# Fitting a minibinder to dihydrofolate reductase

How do you cover a greasy patch of protein without stranding the polar groups around it? This site on dihydrofolate reductase, from a Gammaproteobacteria bacterium, mixes hydrophobic side chains with lysines and loop backbone. Burying the former is usually favorable, but polar groups that lose their water need new partners.

The target sequence: MNNLSIIVAYSKNRAIGKNNQLPWKLSEDLKNFKKITMGNSIIMGRKTFESIGFILKGRQNIVISKTSKFQGVTMSSSITDSINKAKKSKEIFFIGGQDIFEQTISLVDKIYLTRINEEIDGDRFFPEFDFNQWEVIEKKEFSKNEFNSHSFSFDVLKRLNT

The starting minibinder, 82 residues long: MSEEEEAARKFNVEQLEKVIRNLNDEERAELQKLVEQGREEEAQALAAKFHAQQRGLPPHVAGRIKGSFDLQDIKDVFKKVQ

Folding the sequences together gives this model.
């Protein structure tokens, strides 16, 4: 049985992306993302894949699209299909974008959540969710410094028993 | 190397070609200097930064792709795209 997780960084107002640059650099968050996802499957929508523009090494890159095809990744037609194609992975990570998060927030058992302590203008957002349904099992705080453009928190949320 | 792994490498090298073709003279010189000095992590980080700038991506997304190509990939692309 595979564990389903979301890994996401969002601002105080839940911005996760913008066609223009988002103005944050979080070096310690980048290390966390790589460390947590390495050796596992990562699932993303087509727009997120095209936005990233590269295949992330050491992880099975699964891209959900009904129309586009890319060499070097696992193509999938749906959330369910993508999970089936990630069966070898110990933990399966949904990494975005907004459509993917909206469809998966009710399915996942964990959220690896980075929250930037500033409101930042964006055009894509993480869905609102009820924190009372989640237990914080890990918590870290990071200060603004030369490597982190903003202060932020990192929490691992585990879904409470249902 | 599996066919899937080789296809992934090929895809990433092609993306790196796009990045390097779109550099201005100052950006190209900066990256070439790091490559000539064998400073792999810095060259990877700079190429990823340029990619993010060209695509309008957040800087932290650029950090995610840093390890998707190595110093030899950058060298080979410079030879190809002169």
């Amino acid at each position: 049985m595979n564990n389903l997780s979301i890994i996401v960084a969002y601002s105080k107002n839940r911005a996760i992306g913008k066609n223009n640059q988002l103005p944050w650099k979080l070096s310690e968050d980048l290390k966390n993302f790589k460390k947590i996802t390495m050796g596992n499957s990562i699932i993303m929508g087509r727009k997120t894949f095209e936005s990233i523009g590269f295949i992330l090494k050491g992880r099975q890159n699964i891209v959900i699209s009904k129309t586009s095809k890319f060499q070097g990744v696992t193509m999938s037609s749906s959330i369910t299909d993508s999970i089936n194609k990630a069966k070898k992975s110990k933990e399966i990570f949904f990494i975005g974008g907004q459509d993917i998060f909206e469809q998966t927030i009710s399915l996942v058992d964990k959220i690896y959540l980075t929250r930037i302590n500033e409101e930042i203008d964006g055009d894509r957002f993480f869905p609102e969710f009820d924190f009372n349904q989640w237990e914080v099992i890990e918590k870290k705080e990071f200060s603004k410094n030369e490597f982190n453009s903003h202060s932020f928190s990192f929490d691992v949320l585990k879904r409470l028993n249902t | 190397m599996s066919e899937e792994e080789e296809a992934a490498r090929k895809f990433n090298v092609e993306q790196l070609e796009k990045v390097i073709r779109n550099l201005n003279d100052e950006e190209r010189a900066e990256l070439q200097k790091l490559v000539e000095q064998g400073r792999e992590e810095e060259a990877q980080a700079l190429a990823a930064k340029f990619h993010a700038q060209q695509r309008g991506l957040p800087p932290h997304v650029a950090g995610r792709i840093k390890g998707s190509f190595d110093l030899q990939d950058i060298k080979d692309v410079f030879k190809k795209v002169q």

Every structure and every verdict on binding here is computed rather than measured. Each trial mutates the baseline, meaning the best binder so far.

## Trial 1: R to D at position 55, F to M at 69

Introduced into the binder, these mutations compromise predicted affinity. Binder R55 hydrogen-bonds to the backbone of target E50, whereas the shorter aspartate finds no steady partner. M69 still rests against target F54. Losing the arginine's bond may explain the decline, despite new contacts with target K57. The baseline stays.

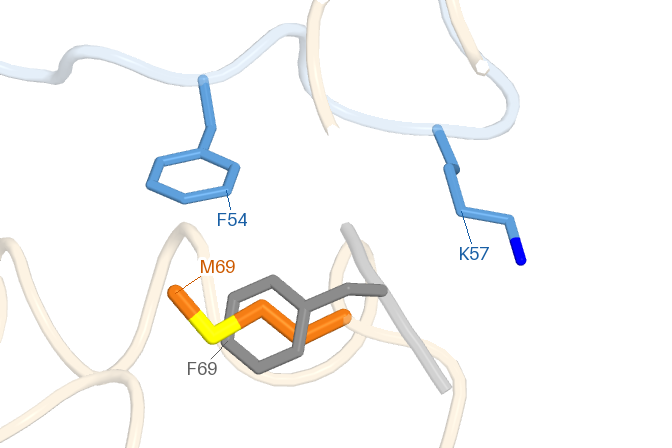
F to M at position 69 near target F54 and K57, with the old side chain gray, the new one orange and target residues blue. The close-ups each come from a single predicted structure, whose polar contacts are dashed; a bond that most other predictions lack is treated as absent in the text.

## Trial 2: A to Y at position 7, A to V at 8, G to F at 67

With these mutations, predicted binding weakens sharply, and the binder has no reliable placement. In the baseline, A8 nestles against target I55 and G72, while A7 and G67 only graze the target. All three replacements add bulk, so crowding is plausible. None is kept.

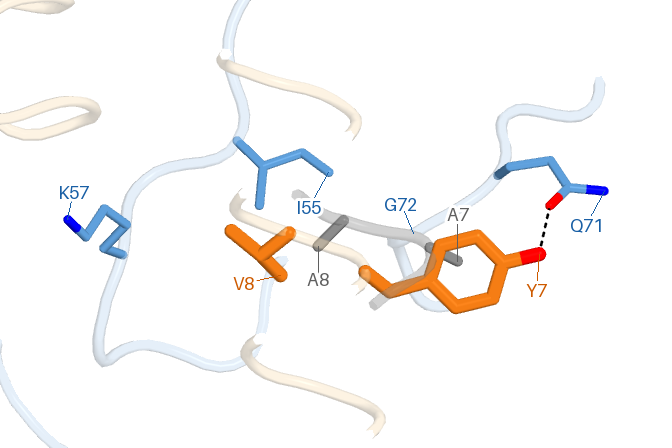
A to V at position 8 and A to Y at 7, near target I55, K57, Q71 and G72.

## Trial 3: E to V at position 4, F to H at 11, N to F at 12

The predicted effect on binding is severely detrimental, leaving the bound arrangement uncertain. Baseline F11 lies against target F49 and I55, and N12 hydrogen-bonds to the I55 backbone. Histidine is less hydrophobic, and phenylalanine's side chain cannot make that bond, so either loss could matter. The set is dropped.

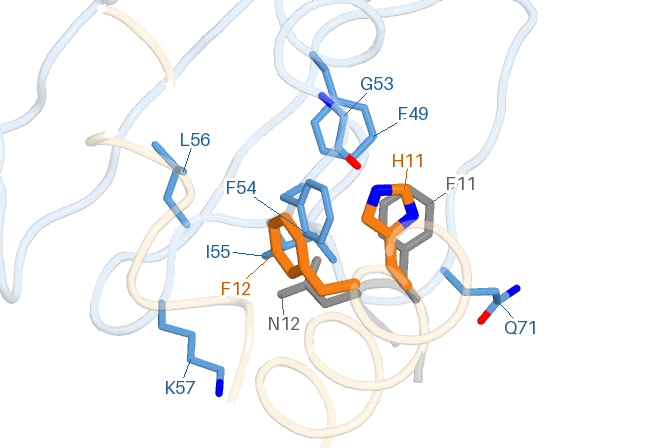
F to H at position 11 and N to F at 12, overlaid on the baseline pose near target F49, F54 and I55.

## Trial 4: Q to W at position 15, S to L at 68

Once introduced, this pair greatly compromises computed affinity, and no convincing complex emerges. Baseline Q15 and S68 both touch target F54, and S68 also bonds to the backbone of target I55. Larger residues may not fit, and leucine lacks serine's hydroxyl. Neither is kept.

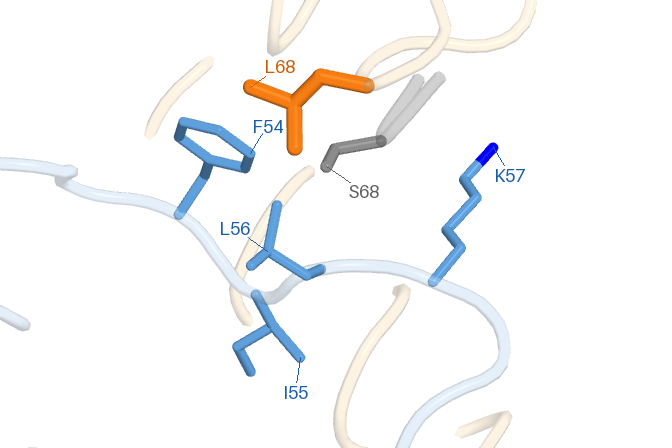
S to L at position 68, beside target F54, I55, L56 and K57.

## Trial 5: E to A at position 4, F to N at 69

With this pair, modelled binding weakens. A4 gives up contacts that were already faint, while N69 only brushes target F54, where phenylalanine sat firmly. Reduced hydrophobic cover seems the likelier cause. Binder R55 gains a bond to the backbone of target S51, but the baseline stands.

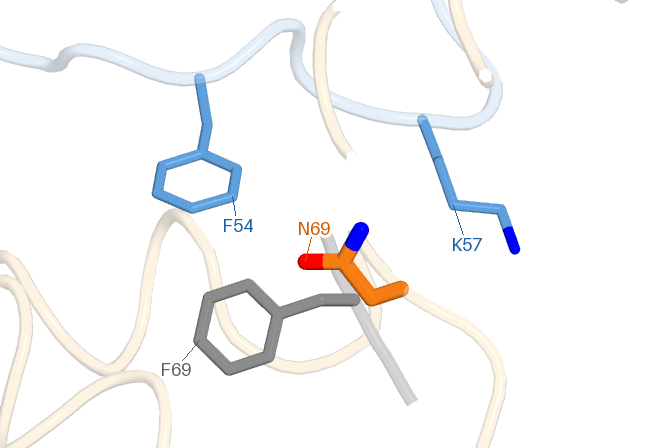
F to N at position 69, near target F54 and K57.

## Trial 6: N to V at position 12, L to V at 16

The effect on predicted binding is strongly detrimental, with no dependable docking. Both original residues contact target F54. Valine cannot reproduce asparagine's hydrogen bond, reaches less far than leucine and generally suits helices poorly, any of which could contribute. Both mutations are discarded.

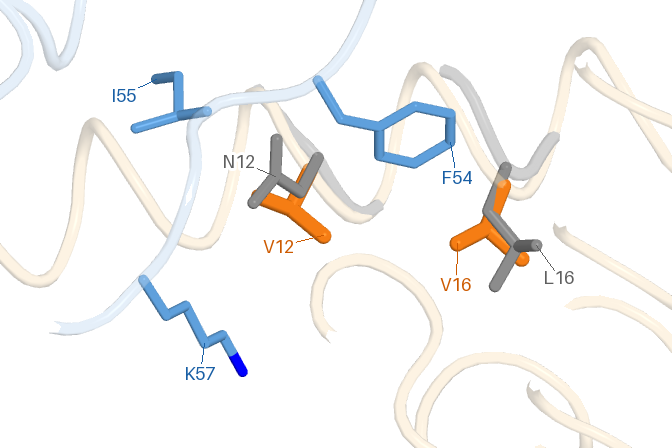
N to V at position 12 and L to V at 16, overlaid on the baseline pose near target F54, I55 and K57.

## Trial 7: P to L at position 59, F to M at 69

Introduced together, these mutations roughly conserve predicted affinity. L59 loses proline's contacts with target W24 and K25 and merely skims L22, while M69 maintains contact with target F54. Gains elsewhere, including binder I65 against target L56, may compensate. Methionine's apparent tolerance here points toward position 55 as the problem in trial 1. The baseline is unchanged.

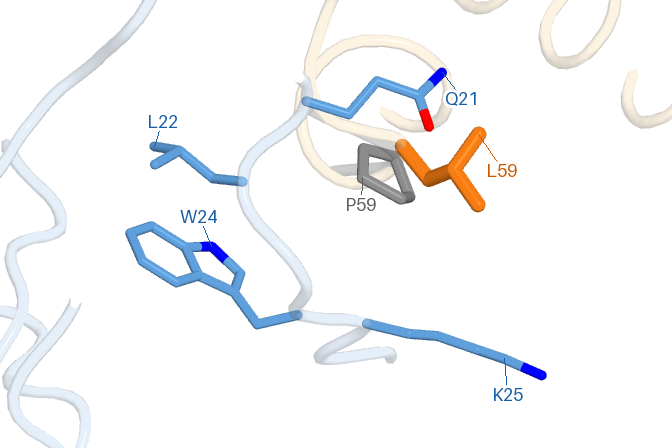
P to L at position 59, near target Q21, L22, W24 and K25.

## Trial 8: F to I at position 11, P to V at 58, G to L at 67

With these three, binding is expected to weaken greatly, and the binder's position becomes unclear. They remove the ring that meets target F49 and I55, a rigid proline against target L22 and a flexible loop glycine. Packing or loop shape could suffer. None carries forward.

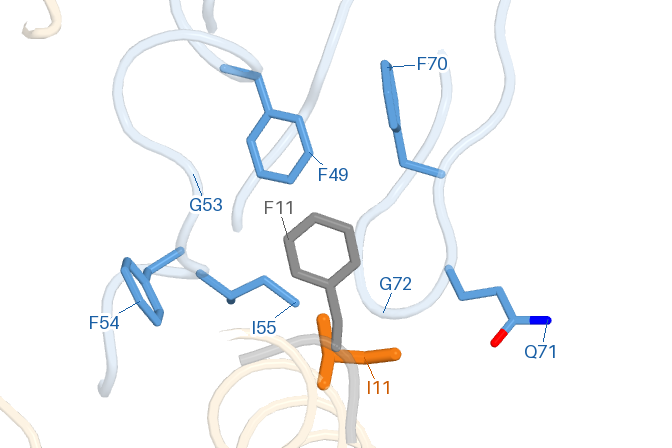
F to I at position 11, near target F49, F54 and I55.

## Trial 9: N to I at position 12, L to F at 57, I to V at 65

The computed effect is heavily detrimental and yields no trustworthy complex. Position 12 again loses its polar side chain, a recurring suspect. However, the residue beside target S51 also grows, and one against target F54 shrinks, so the cause is unresolved. The baseline stays.

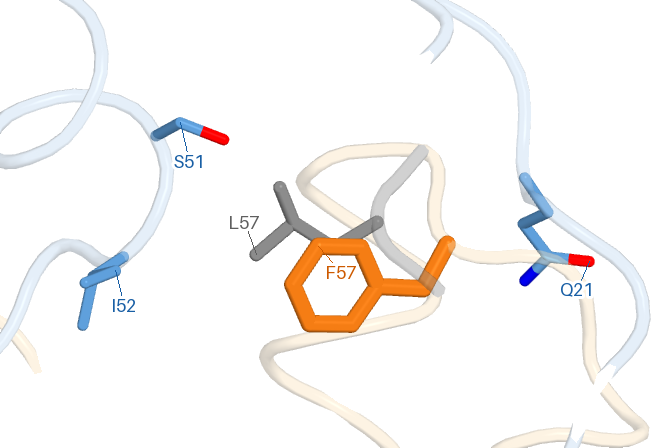
L to F at position 57, overlaid on the baseline pose near target Q21, S51 and I52.

## Trial 10: N to D at position 12, H to Y at 60

Placed in the binder, this pair badly compromises predicted affinity, with no settled binding mode. Aspartate resembles asparagine in shape, but it is charged and cannot donate a side-chain hydrogen bond. Tyrosine may also be too large where binder H60 meets target W24 and L30. Both are dropped.

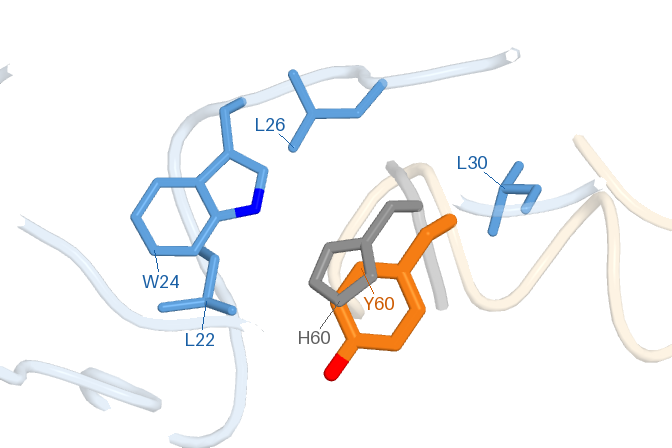
H to Y at position 60, near target L22, W24, L26 and L30.

## Trial 11: E to Q at position 4, I to V at 65, G to D at 67

With these mutations, predicted binding improves. Q4 turns a glancing contact into a hydrogen bond with target T74, and D67 forms a salt bridge with target K34. V65 preserves the contact with target F54. The new polar pairings plausibly supply the gain, though their shares are unknown. All three enter the baseline.

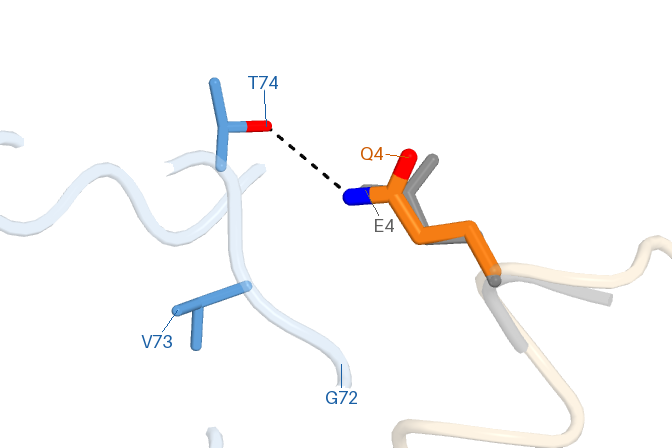
E to Q at position 4, beside target G72, V73 and T74.

## Trial 12: H to N at position 60, R to L at 64

The predicted effect on binding is strongly favorable. N60 trades histidine's hydrogen bond with target W24 for one to the L26 backbone, while still touching L30. Where R64 contacted target F33, L64 covers both F33 and L30, and binder V65 now also reaches target I52.

A compact amide appears to suit the exposed backbone, and leucine the hydrophobic helix face, although neither is tested alone. Both join the baseline.

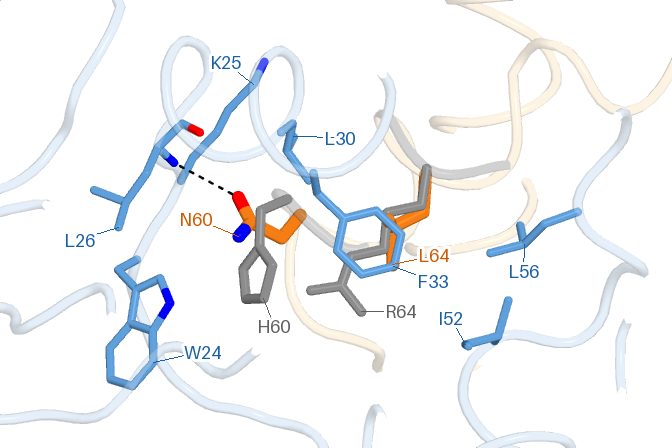
H to N at position 60 and R to L at 64, near target W24, L26, L30 and F33.

## Trial 13: A to I at position 7, N to Q at 60, D to H at 67

Introduced into this baseline, the trio compromises modelled affinity. I7 adds packing against target Q71 and G72. However, Q60, one methylene longer than asparagine, loses the bond to target L26, and H67 replaces the salt bridge to target K34 with a hydrogen bond. Those losses probably outweigh the gain, and the set is discarded.

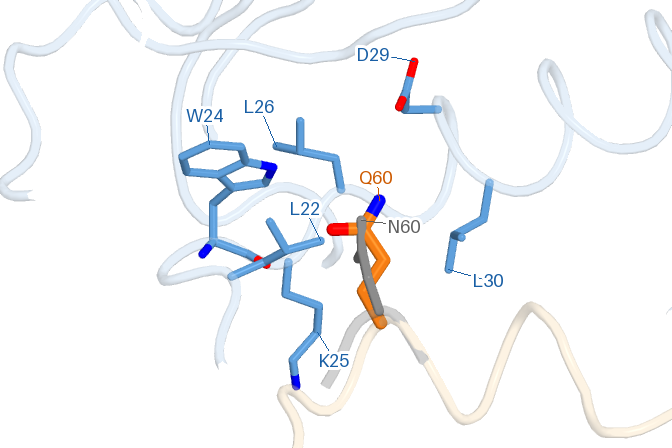
N to Q at position 60, near target W24, L26 and L30.

## Trial 14: Q to M at position 15, D to K at 67

With this pair, computed binding weakens drastically. M15 retains contact with target F54 and adds G53, but K67 loses the salt bridge and sits at the fringe of target K34 and K57. Repulsion among the lysines is a reasonable explanation, though losing glutamine could also matter. Despite extra contacts from binder N60, the baseline stands.

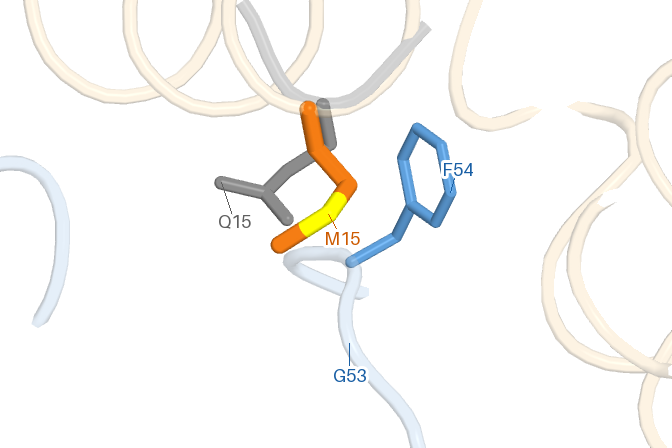
Q to M at position 15, beside target G53 and F54.

## Trial 15: V to M at position 61, S to Y at 68

The effect on predicted binding is detrimental. Y68 spreads over target F54, L56 and K57, bonding to the backbone of K57 instead of I55. M61 loses valine's contact with target I52. Binder N60 also loses its contacts with target L26 and L30, and binder D67 its salt bridge, suggesting that added bulk displaces neighbors. Neither mutation is kept.

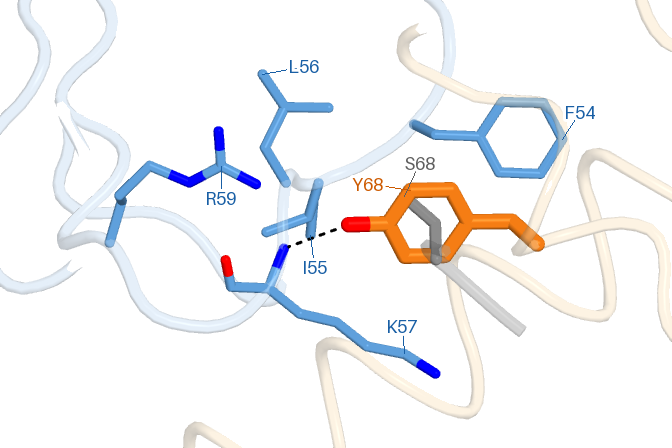
S to Y at position 68, near target F54, I55, L56 and K57.

## The resulting design

The best design comes from trial 12 and is predicted to bind far better than the start. It carries E to Q at position 4, H to N at 60, R to L at 64, I to V at 65 and G to D at 67.

Its sequence: MSEQEEAARKFNVEQLEKVIRNLNDEERAELQKLVEQGREEEAQALAAKFHAQQRGLPPNVAGLVKDSFDLQDIKDVFKKVQ

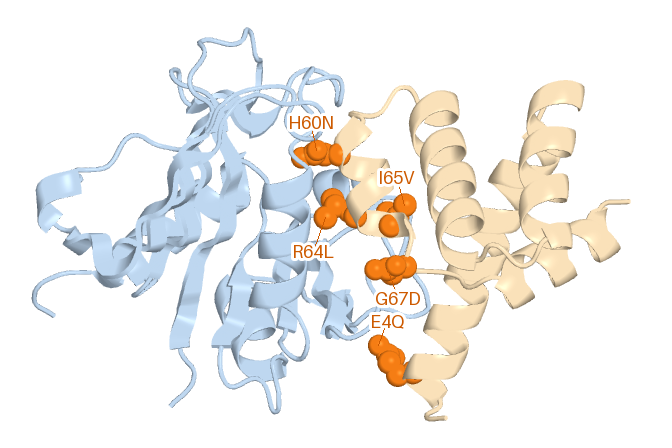
The final complex, with the target pale blue, the binder pale orange and side chains that differ from the start as orange spheres.

## What this target wants

The predictions favor snug cover around target F54 and I55, supplied by binder A8, F11, N12, Q15, H51, V65, S68 and F69. Position 69 appears to accept methionine too. Nearby, they favor modest aliphatic side chains: binder V61 against target I52, and binder L64 across target L30 and F33.

They also favor polar groups that reach the target's backbone: binder N12 and S68 to I55, H51 to I52, R55 to E50 and N60 to L26. An acid at binder position 67 complements target K34. Binder Q4 is less certain, since its bond to target T74 is not among the final complex's steady contacts.

The predictions discourage replacing binder N12 or F11, enlarging position 68 and putting positive charge at 67. Every variant that does so fares worse, although each carries other mutations that may share the blame.